User: How can a nanobody cover a surface where oily side chains sit among polar and charged ones, without burying a charge unpaired? My target is all-trans retinoic acid-induced differentiation factor.

Target: MCKTTRTDLSFIFFLLIFLYSWFPVTQGSVQKVCSQCGGGLRNSSAVGELCKFNSSFVLEGRCCLQRHGEQELIVGLDLWNCSLTQVDEYLDQAFTAVIIDLSDNPVTNMSESAFQGFISLQYLALPRLLECPGGNRSWEHVDIFKSERICKGQKDACNATGDMSWLCPENSLCQPDGPGMFQCACASSYYGYKCLKEGAFPMLEFFGILGPLTVLTSALLWLSQRRKAKSS

Starting nanobody: EVQLQESGGGLVQAGGSLRLSCAASGRTSGILIMGWFRQAPGKEREFVAEIYKALGITYYADSVKGRFTISRDNAKNTVYLQMNSLKPEDTAVYYCAALYAGSTVETYWGQGTQVTVSS

Structure prediction before any mutation:
Amino acid sequence: MCKTTRTDLSFIFFLLIFLYSWFPVTQGSVQKVCSQCGGGLRNSSAVGELCKFNSSFVLEGRCCLQRHGEQELIVGLDLWNCSLTQVDEYLDQAFTAVIIDLSDNPVTNMSESAFQGFISLQYLALPRLLECPGGNRSWEHVDIFKSERICKGQKDACNATGDMSWLCPENSLCQPDGPGMFQCACASSYYGYKCLKEGAFPMLEFFGILGPLTVLTSALLWLSQRRKAKSS
Amino acid sequence: EVQLQESGGGLVQAGGSLRLSCAASGRTSGILIMGWFRQAPGKEREFVAEIYKALGITYYADSVKGRFTISRDNAKNTVYLQMNSLKPEDTAVYYCAALYAGSTVETYWGQGTQVTVSS
Repeated sequence: MCKTTRTDLSFIFFLLIFLYSWFPVTQGSVQKVCSQCGGGLRNSSAVGELCKFNSSFVLEGRCCLQRHGEQELIVGLDLWNCSLTQVDEYLDQAFTAVIIDLSDNPVTNMSESAFQGFISLQYLALPRLLECPGGNRSWEHVDIFKSERICKGQKDACNATGDMSWLCPENSLCQPDGPGMFQCACASSYYGYKCLKEGAFPMLEFFGILGPLTVLTSALLWLSQRRKAKSS
Repeated sequence: EVQLQESGGGLVQAGGSLRLSCAASGRTSGILIMGWFRQAPGKEREFVAEIYKALGITYYADSVKGRFTISRDNAKNTVYLQMNSLKPEDTAVYYCAALYAGSTVETYWGQGTQVTVSS
């Protein structure tokens, strides 16, 4: 066993530097969607009002955040007047948001899947030219103002009286997946392709009965044919 | 334009339970979040619990987590606060609040209901 030496101290110091460098890299994930736009929030912004509602919410840049222990959830995202020309790829970082403001941006089109997974979204402000994701029918109210469209009250696509839940395969349950979107998940005790697999199939019972019955039936038919042949 | 009416407050012994109700009326379709706040004498109003109207996501203050449960009945536009294992420090006026989205986003408050927990 080596005694403490100057090389031992250098090794320990190098390990501490290495560990320190590693920690910033592993924890260096910044929610870029919150800091990608300069400037501050406007007075009486929807996200600002959301962030005042609950004292546990913290406003950081363009985001209203809720911290649960080590987790940090975006509950509001304000990208008002950010000169966006397209829906940013970082938008998916805000899938937990209740309020998103994208108004006063030069965005002219938007992917239908841009809000996939945004099941908590209840207030979405868009440039007037953009339609609400999932169509107007996916929202309780759609208001059009001078330069913006506001989509309010996202409907649960699975709970529509139009029977969207009917689109899921047998033994599966409909789950909402954002405005006008849903996904199917296997019901409990089912798994696999189309949710067809359940526990153990009683193979021994099924084939243990069918096999002997087939043999008996075949034997009876064979004996029956022999009787017909003799009597003829 | 949203009106909130609380009910269910009263006097209860420590360790007991109480259920508060808050009925919303008026233009309730614009309500995003409903919640409960409380204000003890000489203290600032503090957050207790909230529930999002759609999908029922809930949040609680640390001081009440595990003891209080917020729930909703969207058909009646009513939220409930079930308060269990009550402590004397839970004594306060409890206010219902609603975050409403119209042309602007704003908060509406109820009148409050007194909850008193005796030791």

Reply: It has to match both shape and polarity. Every structure and binding change here is computed, not measured. Numbering runs sequentially along each chain, not by an antibody scheme. Each trial swaps binder residues in the parent, the best design so far.

User: What about glycine 35 to arginine, valine 105 to glutamine and threonine 107 to asparagine?

Reply: Gly35 grazes target Phe53, Thr107 rests on it, and Val105 meets target Ala46, Glu49 and Tyr123. Computed binding drops sharply. No reliable pose emerges, perhaps because polar groups suit this largely oily patch poorly.

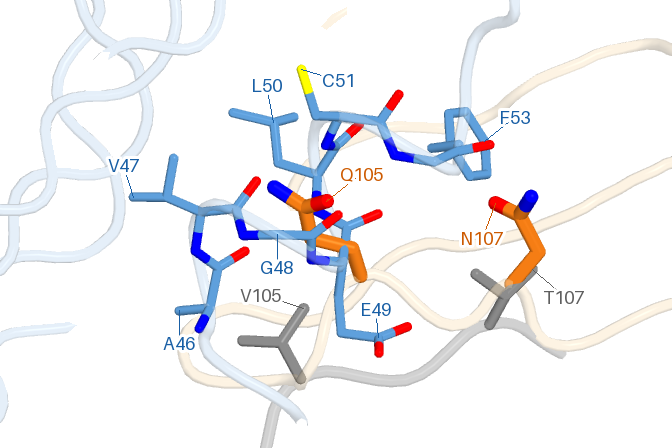
Valine 105 to glutamine and threonine 107 to asparagine, overlaid on the parent's pose, with old side chains gray, new ones orange and target residues, including Glu49 and Phe53, blue. In every panel, a dashed line is a polar contact in that particular model; a bond that most other predictions lack is treated as absent in the text.

User: Glutamate 50 to isoleucine and tyrosine 52 to methionine?

Reply: Glu50 touches target Phe53 and hydrogen-bonds to Asn54; Tyr52 meets target Val98. The variant scores about level with the parent. That bond disappears, but Met52 adds target Gln122 and binder Lys53 pairs with target Glu140, possibly compensating.

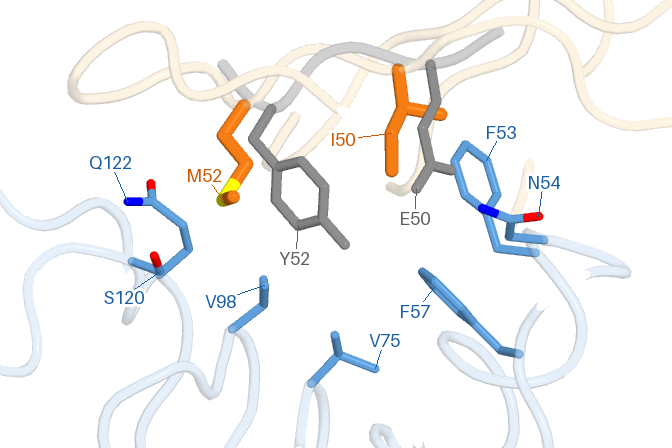
Glutamate 50 to isoleucine and tyrosine 52 to methionine, near target Phe53, Asn54 and Val98.

User: Threonine 104 to lysine?

Reply: Thr104 has no lasting target contact. Computed binding is essentially unchanged. Lys104 also finds no partner, which probably explains this, although the salt bridge from binder Lys53 appears again.

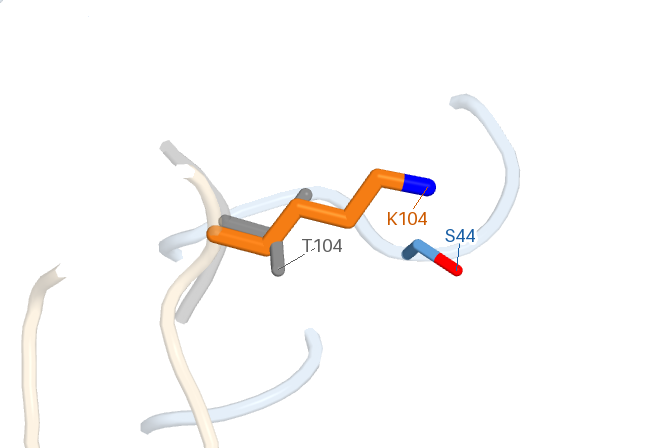
Threonine 104 to lysine, with target Ser44.

User: Leucine 32 to glutamate, isoleucine 57 to valine and leucine 99 to alanine?

Reply: Leu32 touches target Tyr123, Ile57 target Ser120, and Leu99 target Leu50 and Phe53. This scores far below the parent, without a dependable pose. Added charge and lost hydrophobic surface may both contribute.

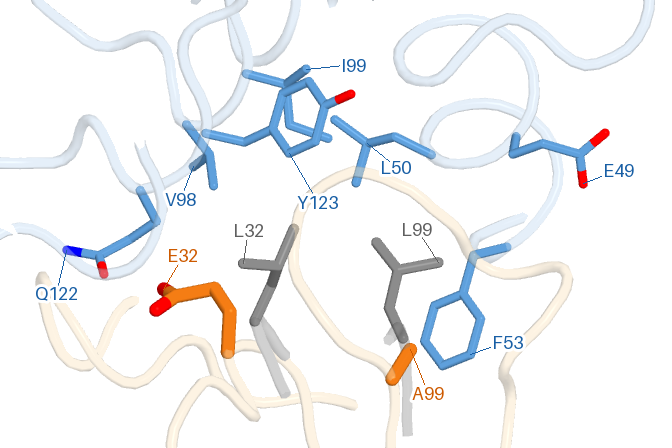
Leucine 32 to glutamate and leucine 99 to alanine, near target Leu50, Phe53 and Tyr123.

User: Glycine 30 to leucine, methionine 34 to threonine and serine 103 to proline?

Reply: Only Ser103 has a steady partner, target Phe145. Computed binding goes up, making this the parent. Leu30 reaches target His141 and Lys152; Pro103 brushes that lysine, and binder Gly102 hydrogen-bonds to it through the backbone. New packing or a stiffer loop could be responsible, but no swap is isolated.

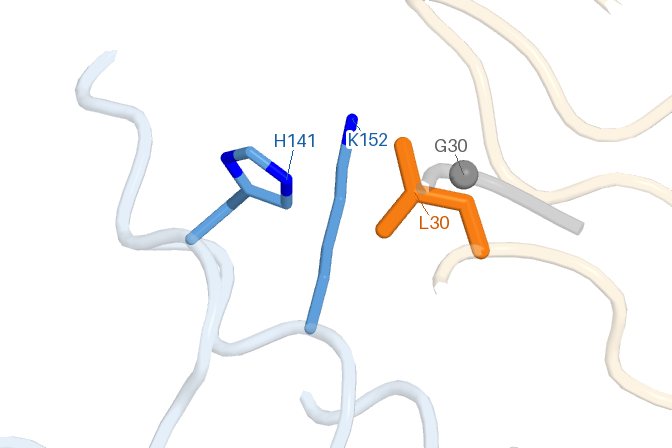
Glycine 30 to leucine, beside target His141 and Lys152.

User: Serine 29 to leucine, glycine 35 to leucine and tyrosine 59 to arginine?

Reply: Ser29 hydrogen-bonds to target Glu140, Gly35 grazes target Phe53, and Tyr59 bonds to target Gln66 while touching His68. The set is expected to hurt. Leu35 meets target Phe53 and Asn54, and Arg59 target Phe57 and Gln66, but Leu29 is unengaged. Lost hydrogen bonds or crowding may outweigh the gains.

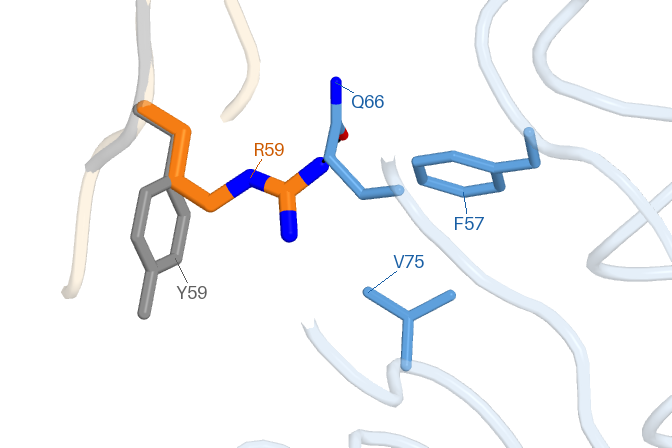
Tyrosine 59 to arginine near target Phe57 and Gln66, with the parent overlaid on the new pose.

User: Leucine 32 to histidine, glutamate 50 to glutamine and tyrosine 52 to phenylalanine?

Reply: Leu32 now lies against target Val98, Ile99 and Gln122, Glu50 bonds to target Asn54, and Tyr52 touches target Val98. Computed binding falls steeply. Gln50 and Phe52 keep those partners, while His32 retains only Gln122, so lost hydrophobic packing is a plausible cause.

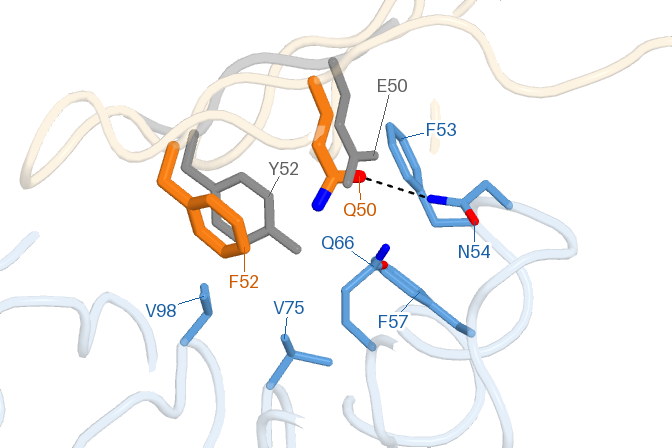
Glutamate 50 to glutamine and tyrosine 52 to phenylalanine, near target Asn54, Phe57 and Val98.

User: Serine 29 to asparagine, lysine 53 to arginine and alanine 97 to tyrosine?

Reply: Ser29 and Lys53 engage target Glu140, and Ala97 sits against target Phe53. The result scores far below the parent. The binder shifts: Asn29 bonds to target His141, but Arg53 and Tyr97 lack steady partners and other contacts vanish. Tyrosine may be too large here.

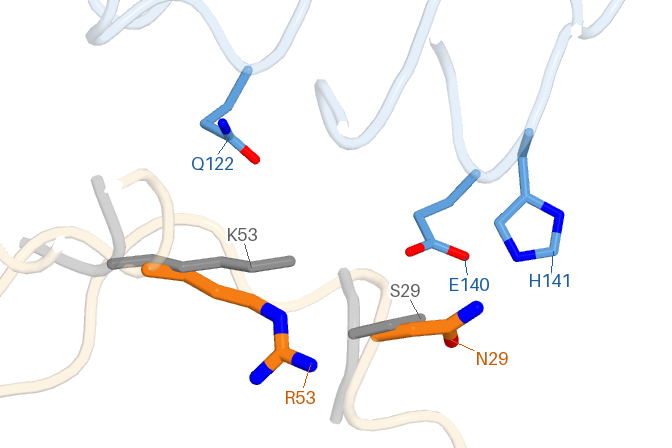
Serine 29 to asparagine and lysine 53 to arginine, near target Glu140 and His141.

User: Threonine 107 to phenylalanine?

Reply: Thr107 rests on target Phe53. Computed binding goes down. The new ring keeps that partner and adds target Glu49 and Lys52, so the contacts don't explain the loss.

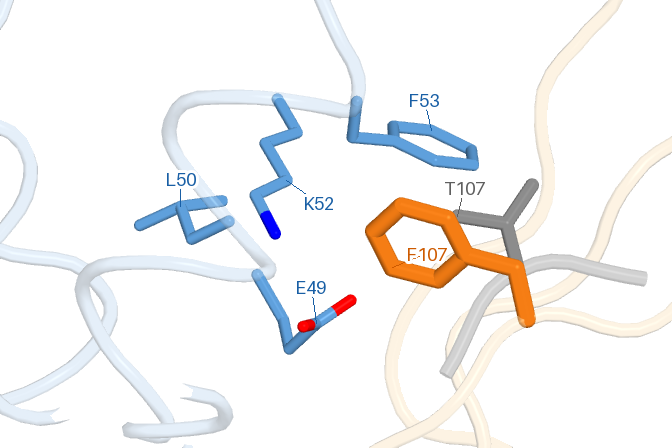
Threonine 107 to phenylalanine, beside target Glu49, Lys52 and Phe53.

User: Leucine 99 to arginine?

Reply: Leu99 covers target Leu50 and Phe53. This swap is expected to hurt badly. Arg99 bonds to the backbone of target Glu49 but leaves Leu50, and binder Ala97 loses target Phe53. A long, charged side chain probably disrupts this oily patch.

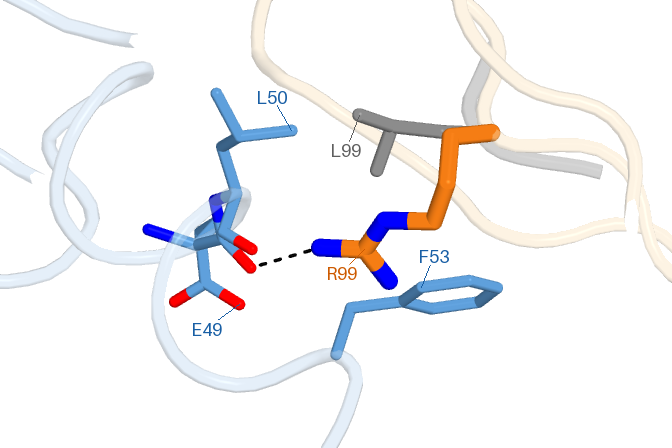
Leucine 99 to arginine, beside target Glu49, Leu50 and Phe53.

User: Serine 29 to tyrosine?

Reply: Ser29 hydrogen-bonds to target Glu140. Computed binding holds roughly steady. Tyr29 leans on target His141 instead, and binder Ala54 loses target Ser120. The hydrogen bond seems replaceable.

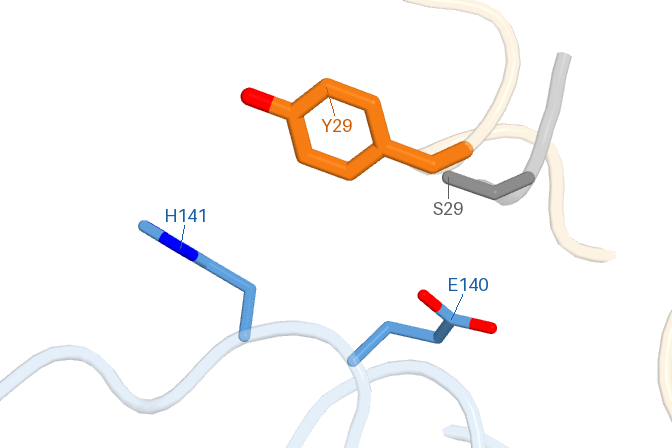
Serine 29 to tyrosine, beside target Glu140 and His141.

User: Glutamate 50 to lysine and alanine 101 to tryptophan?

Reply: Glu50 bonds to target Asn54, and Ala101 touches target Tyr123. The pair scores far below the parent. With no trustworthy pose, charge reversal and added bulk both remain suspects.

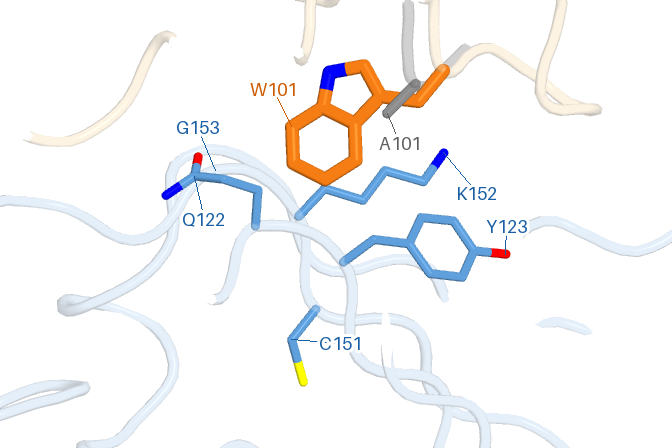
Alanine 101 to tryptophan, near target Tyr123 and Lys152.

User: Leucine 99 to threonine and tyrosine 100 to serine?

Reply: Leu99 covers target Leu50 and Phe53, while Tyr100 has no steady partner. Computed binding rises, and both swaps carry forward. Thr99 only skims those residues, Ser100 stays free, and binder Phe37 gains target Asn54. Smaller side chains may let the surfaces settle together.

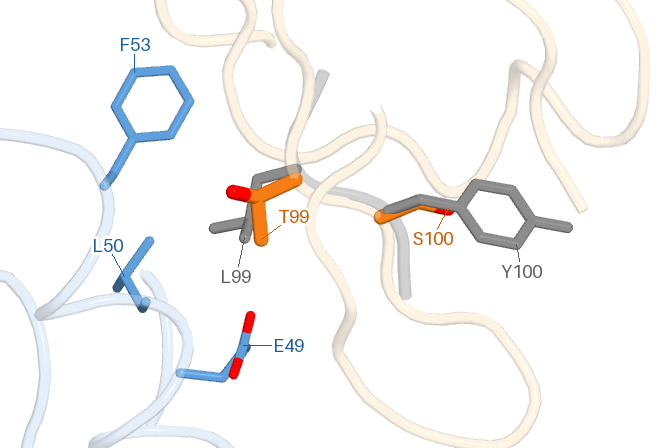
Leucine 99 to threonine and tyrosine 100 to serine, near target Leu50 and Phe53.

User: Isoleucine 33 to tryptophan, glutamate 50 to asparagine and alanine 97 to tryptophan?

Reply: Ile33 and Ala97 touch target Phe53; Glu50 bonds to target Asn54 and Gln66. Computed binding plunges, and no pose is convincing. Two tryptophans may overcrowd the space around Phe53.

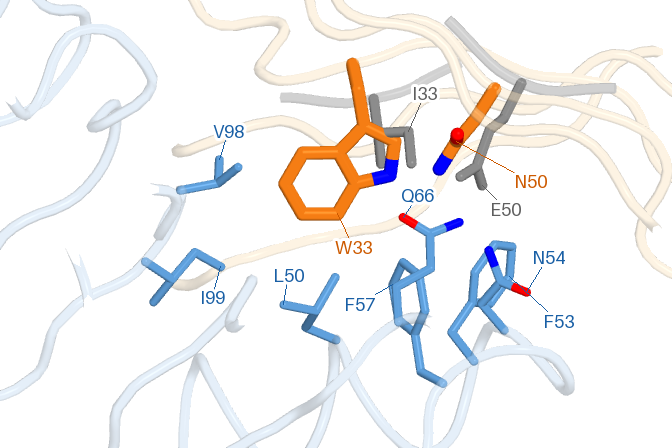
Isoleucine 33 to tryptophan and glutamate 50 to asparagine, near target Phe53, Asn54 and Gln66.

User: Isoleucine 57 to proline?

Reply: In this parent, Ile57 has no lasting target contact. The variant scores above the parent and replaces it. Pro57 meets target His68, and binder Ile33 gains target Leu50, though binder Tyr52 loses a bond to target Gln66. Proline may hold its loop in a favorable shape.

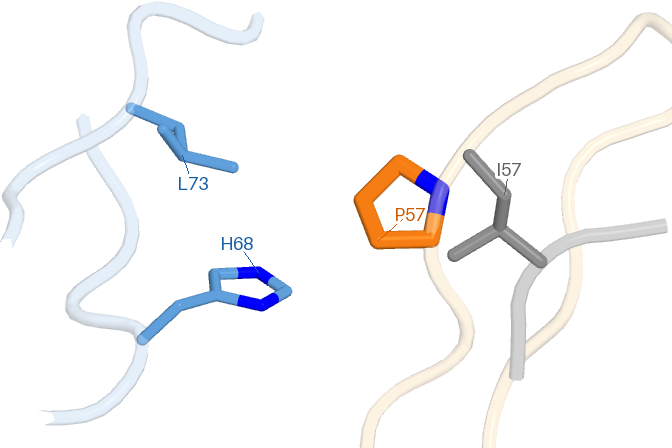
Isoleucine 57 to proline, beside target His68 and Leu73.

User: Which design is best overall?

Reply: The one carrying Leu30, Thr34, Pro57, Thr99, Ser100 and Pro103, whose computed binding is far above the start's: EVQLQESGGGLVQAGGSLRLSCAASGRTSLILITGWFRQAPGKEREFVAEIYKALGPTYYADSVKGRFTISRDNAKNTVYLQMNSLKPEDTAVYYCAATSAGPTVETYWGQGTQVTVSS

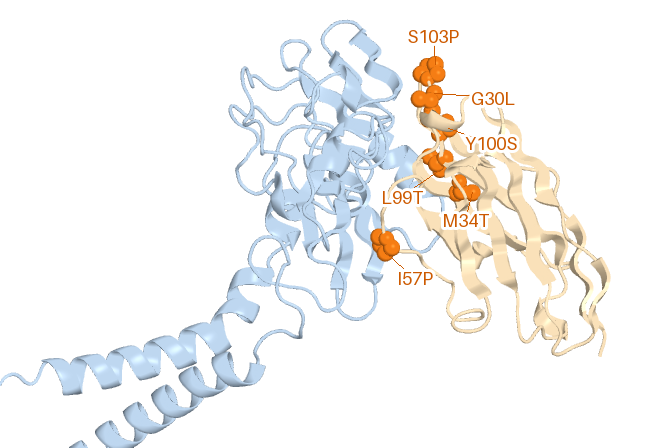
The final complex, with the target pale blue, the binder pale orange and side chains changed from the start as orange spheres.

User: What does this target want from a binder?

Reply: The predictions favor uncharged packing around target Leu50 and Phe53, supplied by binder Ile33 and Phe37 and the compact Ala97, Thr99 and Thr107. They also favor aliphatic side chains nearby: Leu32 against target Val98 and Ile99, and Leu30 against target His141 and Lys152. Pro57 suits target His68, while the small Ala101 and Gly102 make backbone hydrogen bonds to target Lys152. Binder Glu50 bonds to target Asn54 and Gln66, though isoleucine there is tolerated alongside Met52.

The predictions disfavor arginine at binder position 99 and phenylalanine at 107. Less certainly, because those swaps come in groups, they argue against bulk at 33, 35, 97 and 101, and polar side chains at 32.